# Substitutions in a nanobody against ribosomal protein uL30

The target was large ribosomal subunit protein uL30 from Methanococcus maripaludis.

Target sequence: MAYAVVRVRGSVGVRGDIADTMKMLRLHRVNHCVIIPDTEHYTGMIKKVKDYVTYGEIDKDTLVALILKRGRLPGNKRLSEELVKELTELPVEELAEKVIAGEIKIKDTPIKPVFRLHPPRKGYDRAGVKKGFSIGGALGYRSGKINDLLNKMM

Starting nanobody, numbered sequentially: QLQLVESGGGLVQAGGSLRLSCTASGSIDMMGWFRQGPGKEREFVAVIVIGSGRTYYVDSVKGRFTISRDNAKNTLYLQMNSLKSEDTAVYYCAADAEDDEDFGSYWGKGTRVTVSS

The two are predicted to dock like this:
């Protein structure tokens, strides 16, 4: 399975080691999203940055929509179903399945490894971006609810 | 600010070859070539993913064009072989910076390739 990780807090006052980890994840700006495999290495990186991001398990339908609506090539060119198939030799649905399974990494495709999203419709969770999801805030693990958030940001 | 400088365009007969170059002034995440033919929209041609080194091409140029990179010179190449009149276009280099917080796309000014029959 794969995580979608969305940056929800800005750069003011960030510790250097946390900033380095966010740079390694390519989470340079608020509302940027990356797709990462569920490995011990990446899980450790997420834990390091957990107070600045929200994350959960992305499903196939959400990843397909993310690729088609927010996926970009160099020069910020949009993707289409036809172009995805031409460039990767896979239909977008199958590409999404293989990314979720950890068989393909987005960084190893022509698709830019960071998805630049809109702020969510109706904003982030009511308790704000400095409190955890379990207490009504935006931060941390939100399991499958990450898919609901992503759909508000496309 | 990232700057991209293309070179290597020119006039060539069908079946001939050209090598395009693009030099970048800063850190790069991904580089690619685009082209715009007469009366057409700008289209994707080829890309190299810096991290993995993998290359991708649109079908119309597969087997004829090769994208490569010289990391020491921060330079992207497009070797164009077996050129056809349909390859006539202005060729643009595009890149995204590795640490660009604005995630802006950068483009060169273009280099013209004309393939005569």
């Amino acid at each position: 399975m794969a995580y979608a990780v969305v940056r929800v807090r800005g750069s003011v006052g960030v510790r250097g080691d946390i900033a380095d980890t966010m740079k390694m994840l390519r989470l340079h700006r608020v509302n940027h999203c990356v797709i990462i495999p569920d490995t011990e290495h990446y899980t450790g990186m997420i834990k390091k940055v957990k107070d600045y991001v929200t994350y959960g398990e992305i499903d196939k339908d959400t990843l397909v929509a993310l690729i088609l609506k927010r996926g970009r090539l160099p020069g910020n060119k949009r993707l289409s179903e036809e172009l995805v198939k031409e460039l990767t030799e896979l239909p977008v649905e199958e590409l999404a399945e293989k990314v979720i399974a950890g068989e393909i990494k987005i960084k190893d495709t022509p698709i830019k490894p960071v998805f630049r999203l809109h702020p969510p419709r109706k904003g982030y969770d009511r308790a704000g971006v400095k409190k955890g999801f379990s207490i009504g805030g935006a931060l941390g693990y939100r399991s499958g609810k990450i898919n609901d958030l992503l759909n508000k940001m496309m | 600010q990232l700057q991209l400088v293309e070179s290597g365009g020119g006039l060539v007969q069908a079946g001939g070859s050209l090598r395009l170059s693009c030099t970048a002034s800063g850190s790069i995440d991904m580089m690619g070539w685009f082209r715009q033919g007469p009366g057409k929209e700008r289209e994707f041609v080829a890309v190299i993913v810096i991290g993995s080194g993998r290359t991708y091409y649109v079908d119309s140029v597969k087997g004829r064009f090769t994208i490569s990179r010289d990391n020491a010179k921060n330079t992207l190449y497009l070797q164009m072989n077996s050129l056809k009149s349909e390859d006539t276009a202005v060729y643009y280099c595009a890149a995204d910076a590795e640490d660009d917080e604005d995630f802006g796309s950068y483009w060169g000014k273009g280099t013209r390739v004309t393939v005569s029959s």

All structures and binding effects here were model predictions, and experiments might show something different.

## 1. F103E+S105L

The takeaway for F103E+S105L was that predicted binding held about steady. Both substitutions lay in the binder's third variable loop, CDR3, where an aromatic ring became an acid and a small hydroxyl side chain became a hydrophobic one. Neither this variant nor the starting nanobody could be placed reliably on the target, so the starting sequence remained the template.

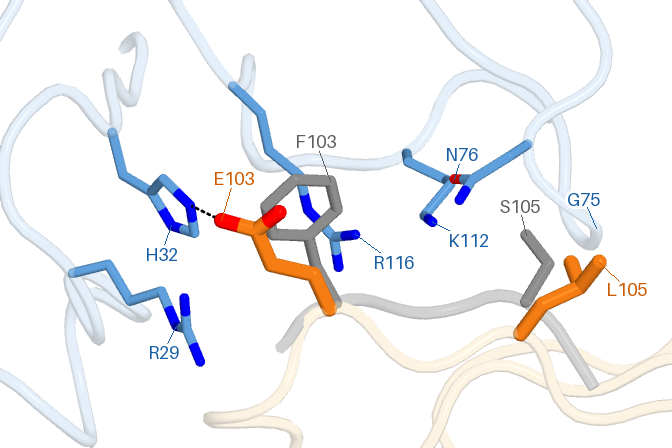
F103E+S105L, with old side chains in gray, new ones in orange, and target residues including R29, H32, K112 and R116 in blue. Each close-up shows one of several predicted models, with close polar atoms joined by dashes; the text counts only contacts that most of the models share.

## 2. V49W

Put simply, V49W made the binder stick less tightly in the model. It put a bulky indole in place of a compact valine in CDR2. With the binding geometry uncertain before and after, no contact could explain the loss, and valine stayed.

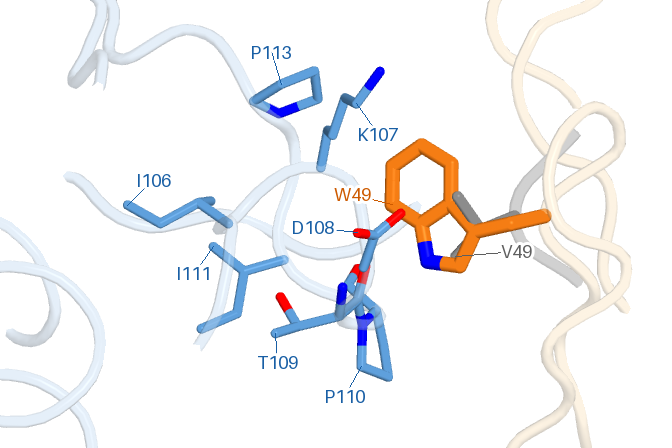
V49W, with target residues I106 to I111 and P113.

## 3. D96W+F103E

What D96W+F103E probably did was reduce predicted binding. CDR3 traded an acid for an aromatic residue at one position and made the opposite trade at another. The variant still lacked a dependable pose, leaving the cause open, and it was set aside.

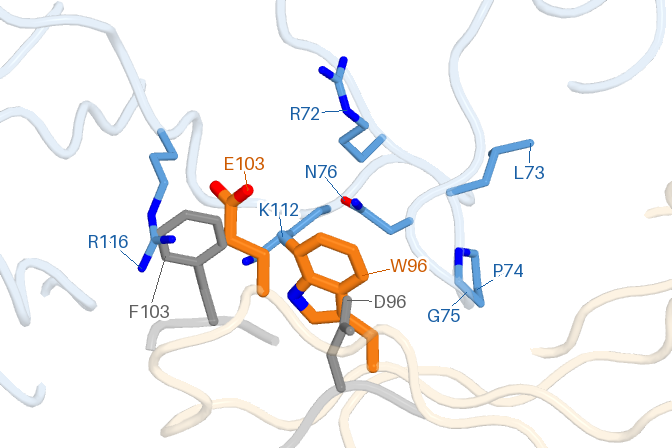
D96W+F103E, with target residues R72 to N76, K112 and R116.

## 4. V49W+E101D

Predicted binding after V49W+E101D was weaker. The CDR2 tryptophan now came with a shorter acid in CDR3, and the pose was again unresolved. Since V49W had also lost on its own, it was the likelier cause. Neither substitution was kept.

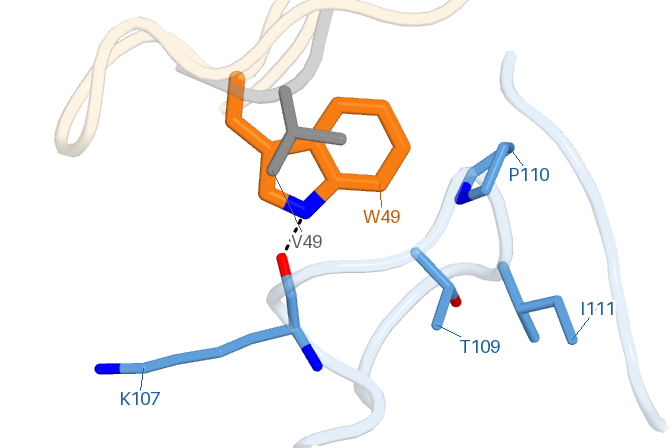
V49W, with target residues K107, T109, P110 and I111.

## 5. Y56E+A94F

With Y56E+A94F, the binder was expected to bind less avidly. An aromatic residue at the edge of CDR2 became an acid, and a small residue at the base of CDR3 became bulky. There were no trustworthy contacts to interpret, and the template was unchanged.

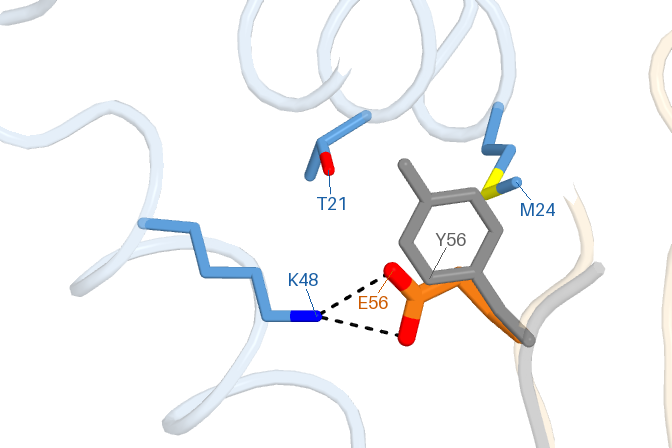
Y56E, with the old binder laid onto the new pose, and target residues T21, M24 and K48.

## 6. D29S+E101P

For D29S+E101P, the upshot was that predicted binding improved. A well-defined pose appeared for the first time. In it, binder S29 in CDR1 only grazed target R26, while the backbone of binder P101 formed a hydrogen bond with target R29.

Proline restricts backbone motion and may have steadied CDR3 in a useful shape, although its effect could not be separated from that of the serine. This variant became the template.

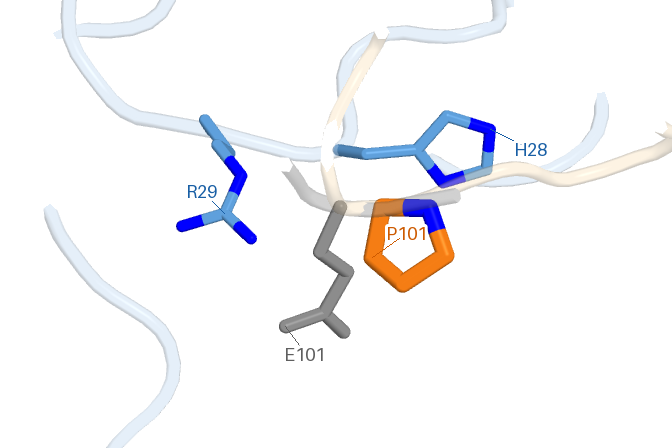
E101P, with target residues H28 and R29.

## 7. S105D

In short, S105D left the modelled binder sticking about as before. Binder S105 had rested against target G75 and hydrogen-bonded to its backbone and to target K112. The aspartate lay against target G75 and N76, hydrogen-bonded to the N76 backbone, and formed salt bridges with target K112 and R116.

Elsewhere, binder E98 gained a salt bridge with target R26, but binder F34 lost its contact with target P74, and binder R42 approached the like-charged target K77. These costs, along with that of stripping water from charged groups, may have offset the new bonds. Serine was retained.

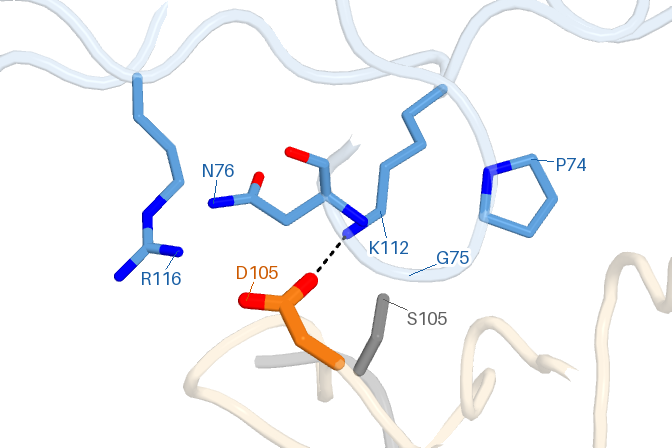
S105D, with target residues P74, G75, N76, K112 and R116.

## 8. R54N+F103L

What R54N+F103L did, basically, was boost predicted binding. In CDR2, binder R54 had hardly reached target D108, whereas the shorter asparagine hydrogen-bonded to its backbone. In CDR3, binder F103 had offered only a backbone hydrogen bond to target K112. Leucine kept that bond, added another to target N76, and nestled against target H32, V114 and R116.

A branched aliphatic side chain may have fitted this patch better than a flat ring, but either substitution could have supplied the gain. Both entered the template.

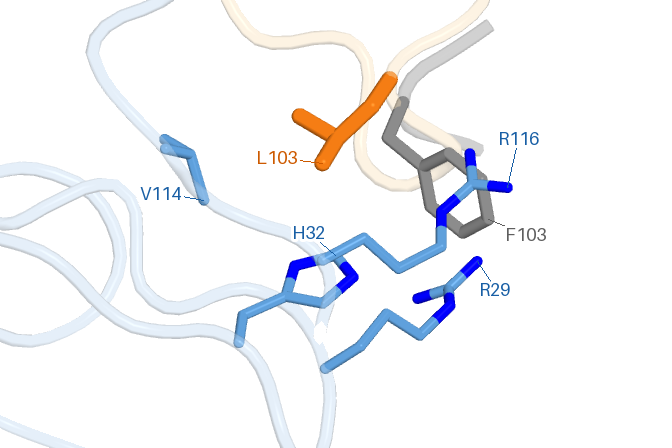
F103L, with target residues R29, H32, V114 and R116.

## 9. M31L

Computed binding after M31L was far stronger. The contacts did not explain so large a change: binder M31 had no consistent contact with the target, and leucine merely brushed target P74. This position at the end of CDR1 usually faces the nanobody core, so leucine may have acted indirectly by supporting the binding loops. It was carried forward.

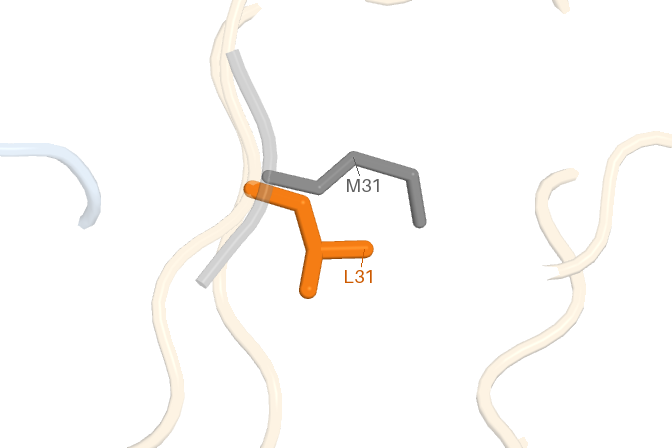
M31L, with no target residue near enough to be drawn.

## 10. N54A+P101E

With N54A+P101E, the binder was predicted to hold the target less avidly. Alanine lost the hydrogen bond that binder N54 had made to the backbone of target D108. Binder P101 lay against target H28 and R29 in the template, and glutamate kept only the H28 contact.

Nearby, binder D100 gained a salt bridge with target K112, but binder L103 lost its packing against target V114 and binder S105 its packing against target G75. The lost hydrogen bond, a shifted CDR3 or both may have been responsible. The template stood.

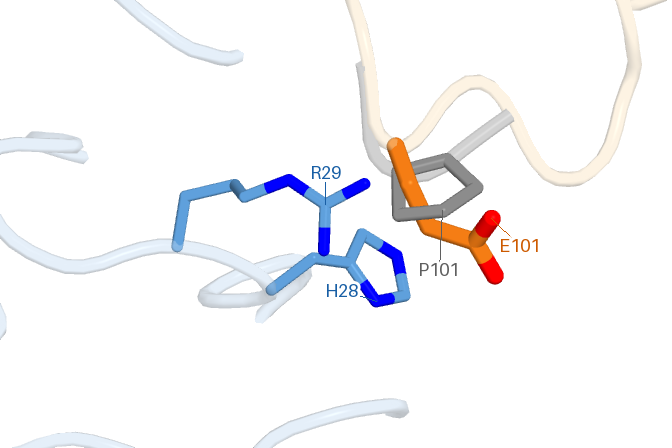
P101E, with target residues H28 and R29.

## 11. E98A+D102Q

The takeaway for E98A+D102Q was that computed binding hardly moved. Binder E98 had only skimmed target R26, so alanine gave up little. At binder position 102, glutamine replaced the salt bridge to target R29 with a hydrogen bond and preserved the backbone bond to target R116. This suggested that neither negative charge was essential. The variant was not adopted.

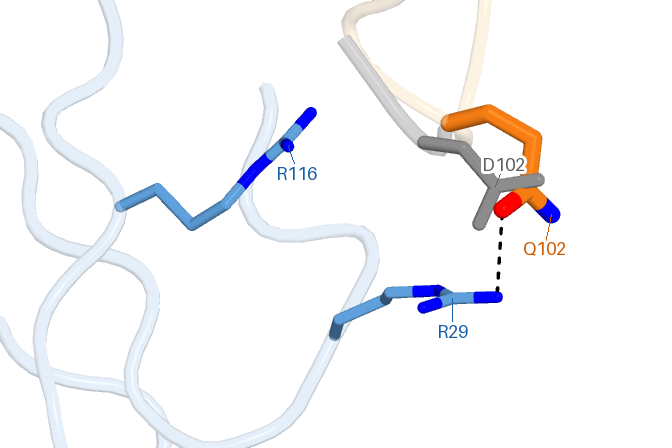
D102Q, with target residues R29 and R116.

## 12. M30Q+P101E

Put simply, M30Q+P101E loosened the binder's predicted grip. In CDR1, glutamine retained methionine's contacts with target P74 and P110 and added a hydrogen bond to the P110 backbone. Binder E101 still lay against target H28 and R29 and added a salt bridge with the latter.

Against these gains, the binder's framework lost contacts from F34, F44 and K62 to target P74, L73 and E86, respectively. Both variants that removed P101 had fared worse, consistent with a role for proline in shaping the loop, though neither changed it alone. The template was kept.

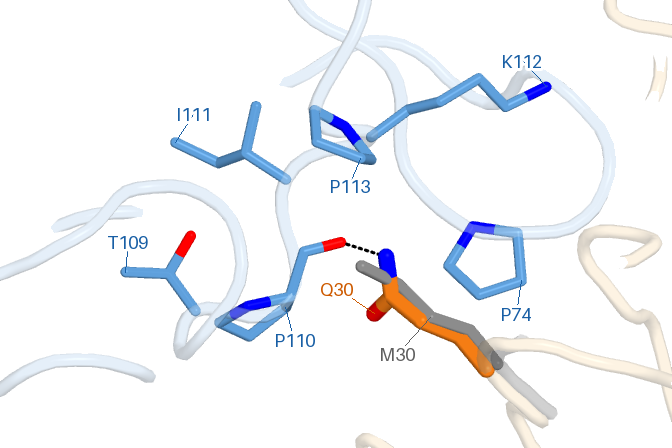
M30Q, with target residues P74 and T109 to P113.

## 13. M30A+L31V

With M30A+L31V, the binder was expected to bind much as before. Alanine gave up methionine's packing against target P74 and P110, leaving only a glancing contact with P74. Valine, like leucine, scarcely met that residue.

Other contacts rearranged, perhaps in compensation: binder A94 and D96 settled against target P74 as binder F34 left it, and binder F44 moved from target L73 to L83. Methionine thus appeared dispensable in this pairing, but the template did not change.

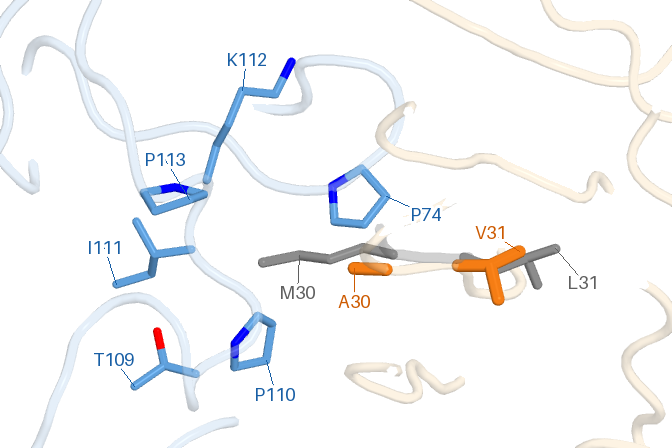
M30A+L31V, with target residues P74 and T109 to P113.

## 14. M30D+D99Y

What M30D+D99Y did was sharply reduce predicted binding. In CDR3, tyrosine leaned against target K23, which binder D99 had only grazed. At binder position 30, however, aspartate replaced methionine's packing with faint contacts to target P74, T109 and P110. Binder Y56 also lost its contact with target T109, and binder K62 its bonds to target E86 and E89.

Since alanine had been tolerated at position 30, a charge beside the target's nonpolar prolines seemed a likelier problem than smaller size, though D99Y could not be excluded. The variant was dropped.

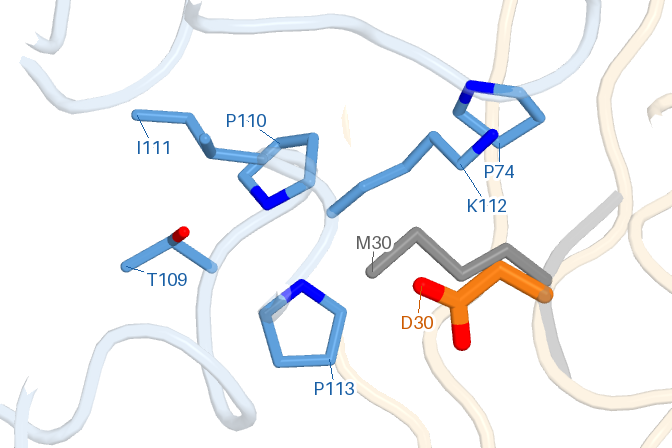
M30D, with target residues P74 and T109 to P113.

## The final design

The best design was variant 9, which carried D29S+M31L+R54N+E101P+F103L. It had a confidently modelled interface and far stronger predicted binding than the starting nanobody.

Final sequence: QLQLVESGGGLVQAGGSLRLSCTASGSISMLGWFRQGPGKEREFVAVIVIGSGNTYYVDSVKGRFTISRDNAKNTLYLQMNSLKSEDTAVYYCAADAEDDPDLGSYWGKGTRVTVSS

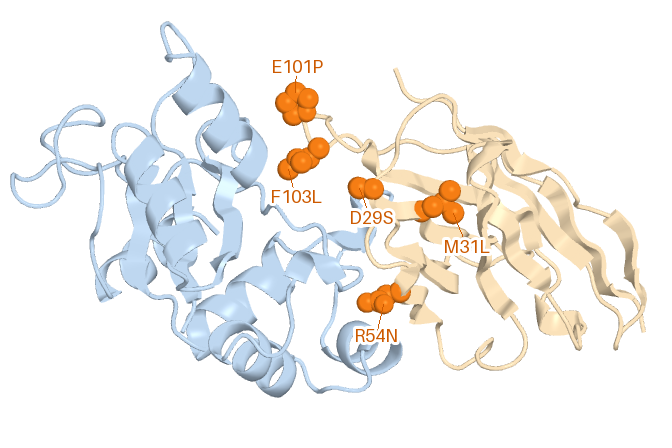
The final complex, with the target in pale blue, the binder in pale orange, and side chains that differ from the start as orange spheres.

## What the predictions favored

The predictions favored a broad hydrophobic and aromatic binder face. Binder M30, F34, F44, V47 and Y56 together covered target L73, P74, L87 and P110. Polar bonds bordered this patch: binder N54 and Y56 donated hydrogen bonds to the backbone of target D108, and binder K62 engaged target E86 and E89. Leucine at binder position 31 gave the only gain traceable to a single substitution, a large one despite minimal target contact.

In CDR3, the favored combination had proline at 101 against target H28 and R29, and leucine at 103 against target H32, V114 and R116, although each arrived with a second substitution. Binder S105 and W107 rested on target G75. The binder acids D96 and D102 paired with target K112 and R29, respectively, and neutral glutamine appeared adequate at 102.

The predictions argued against tryptophan at binder position 49 and, on the weaker evidence of paired substitutions, against aspartate at 30 or glutamate at 56 or 101. Extra salt bridges to this basic surface did not reliably improve predicted binding, which suggested that nonpolar fit and loop shape mattered more than added charge.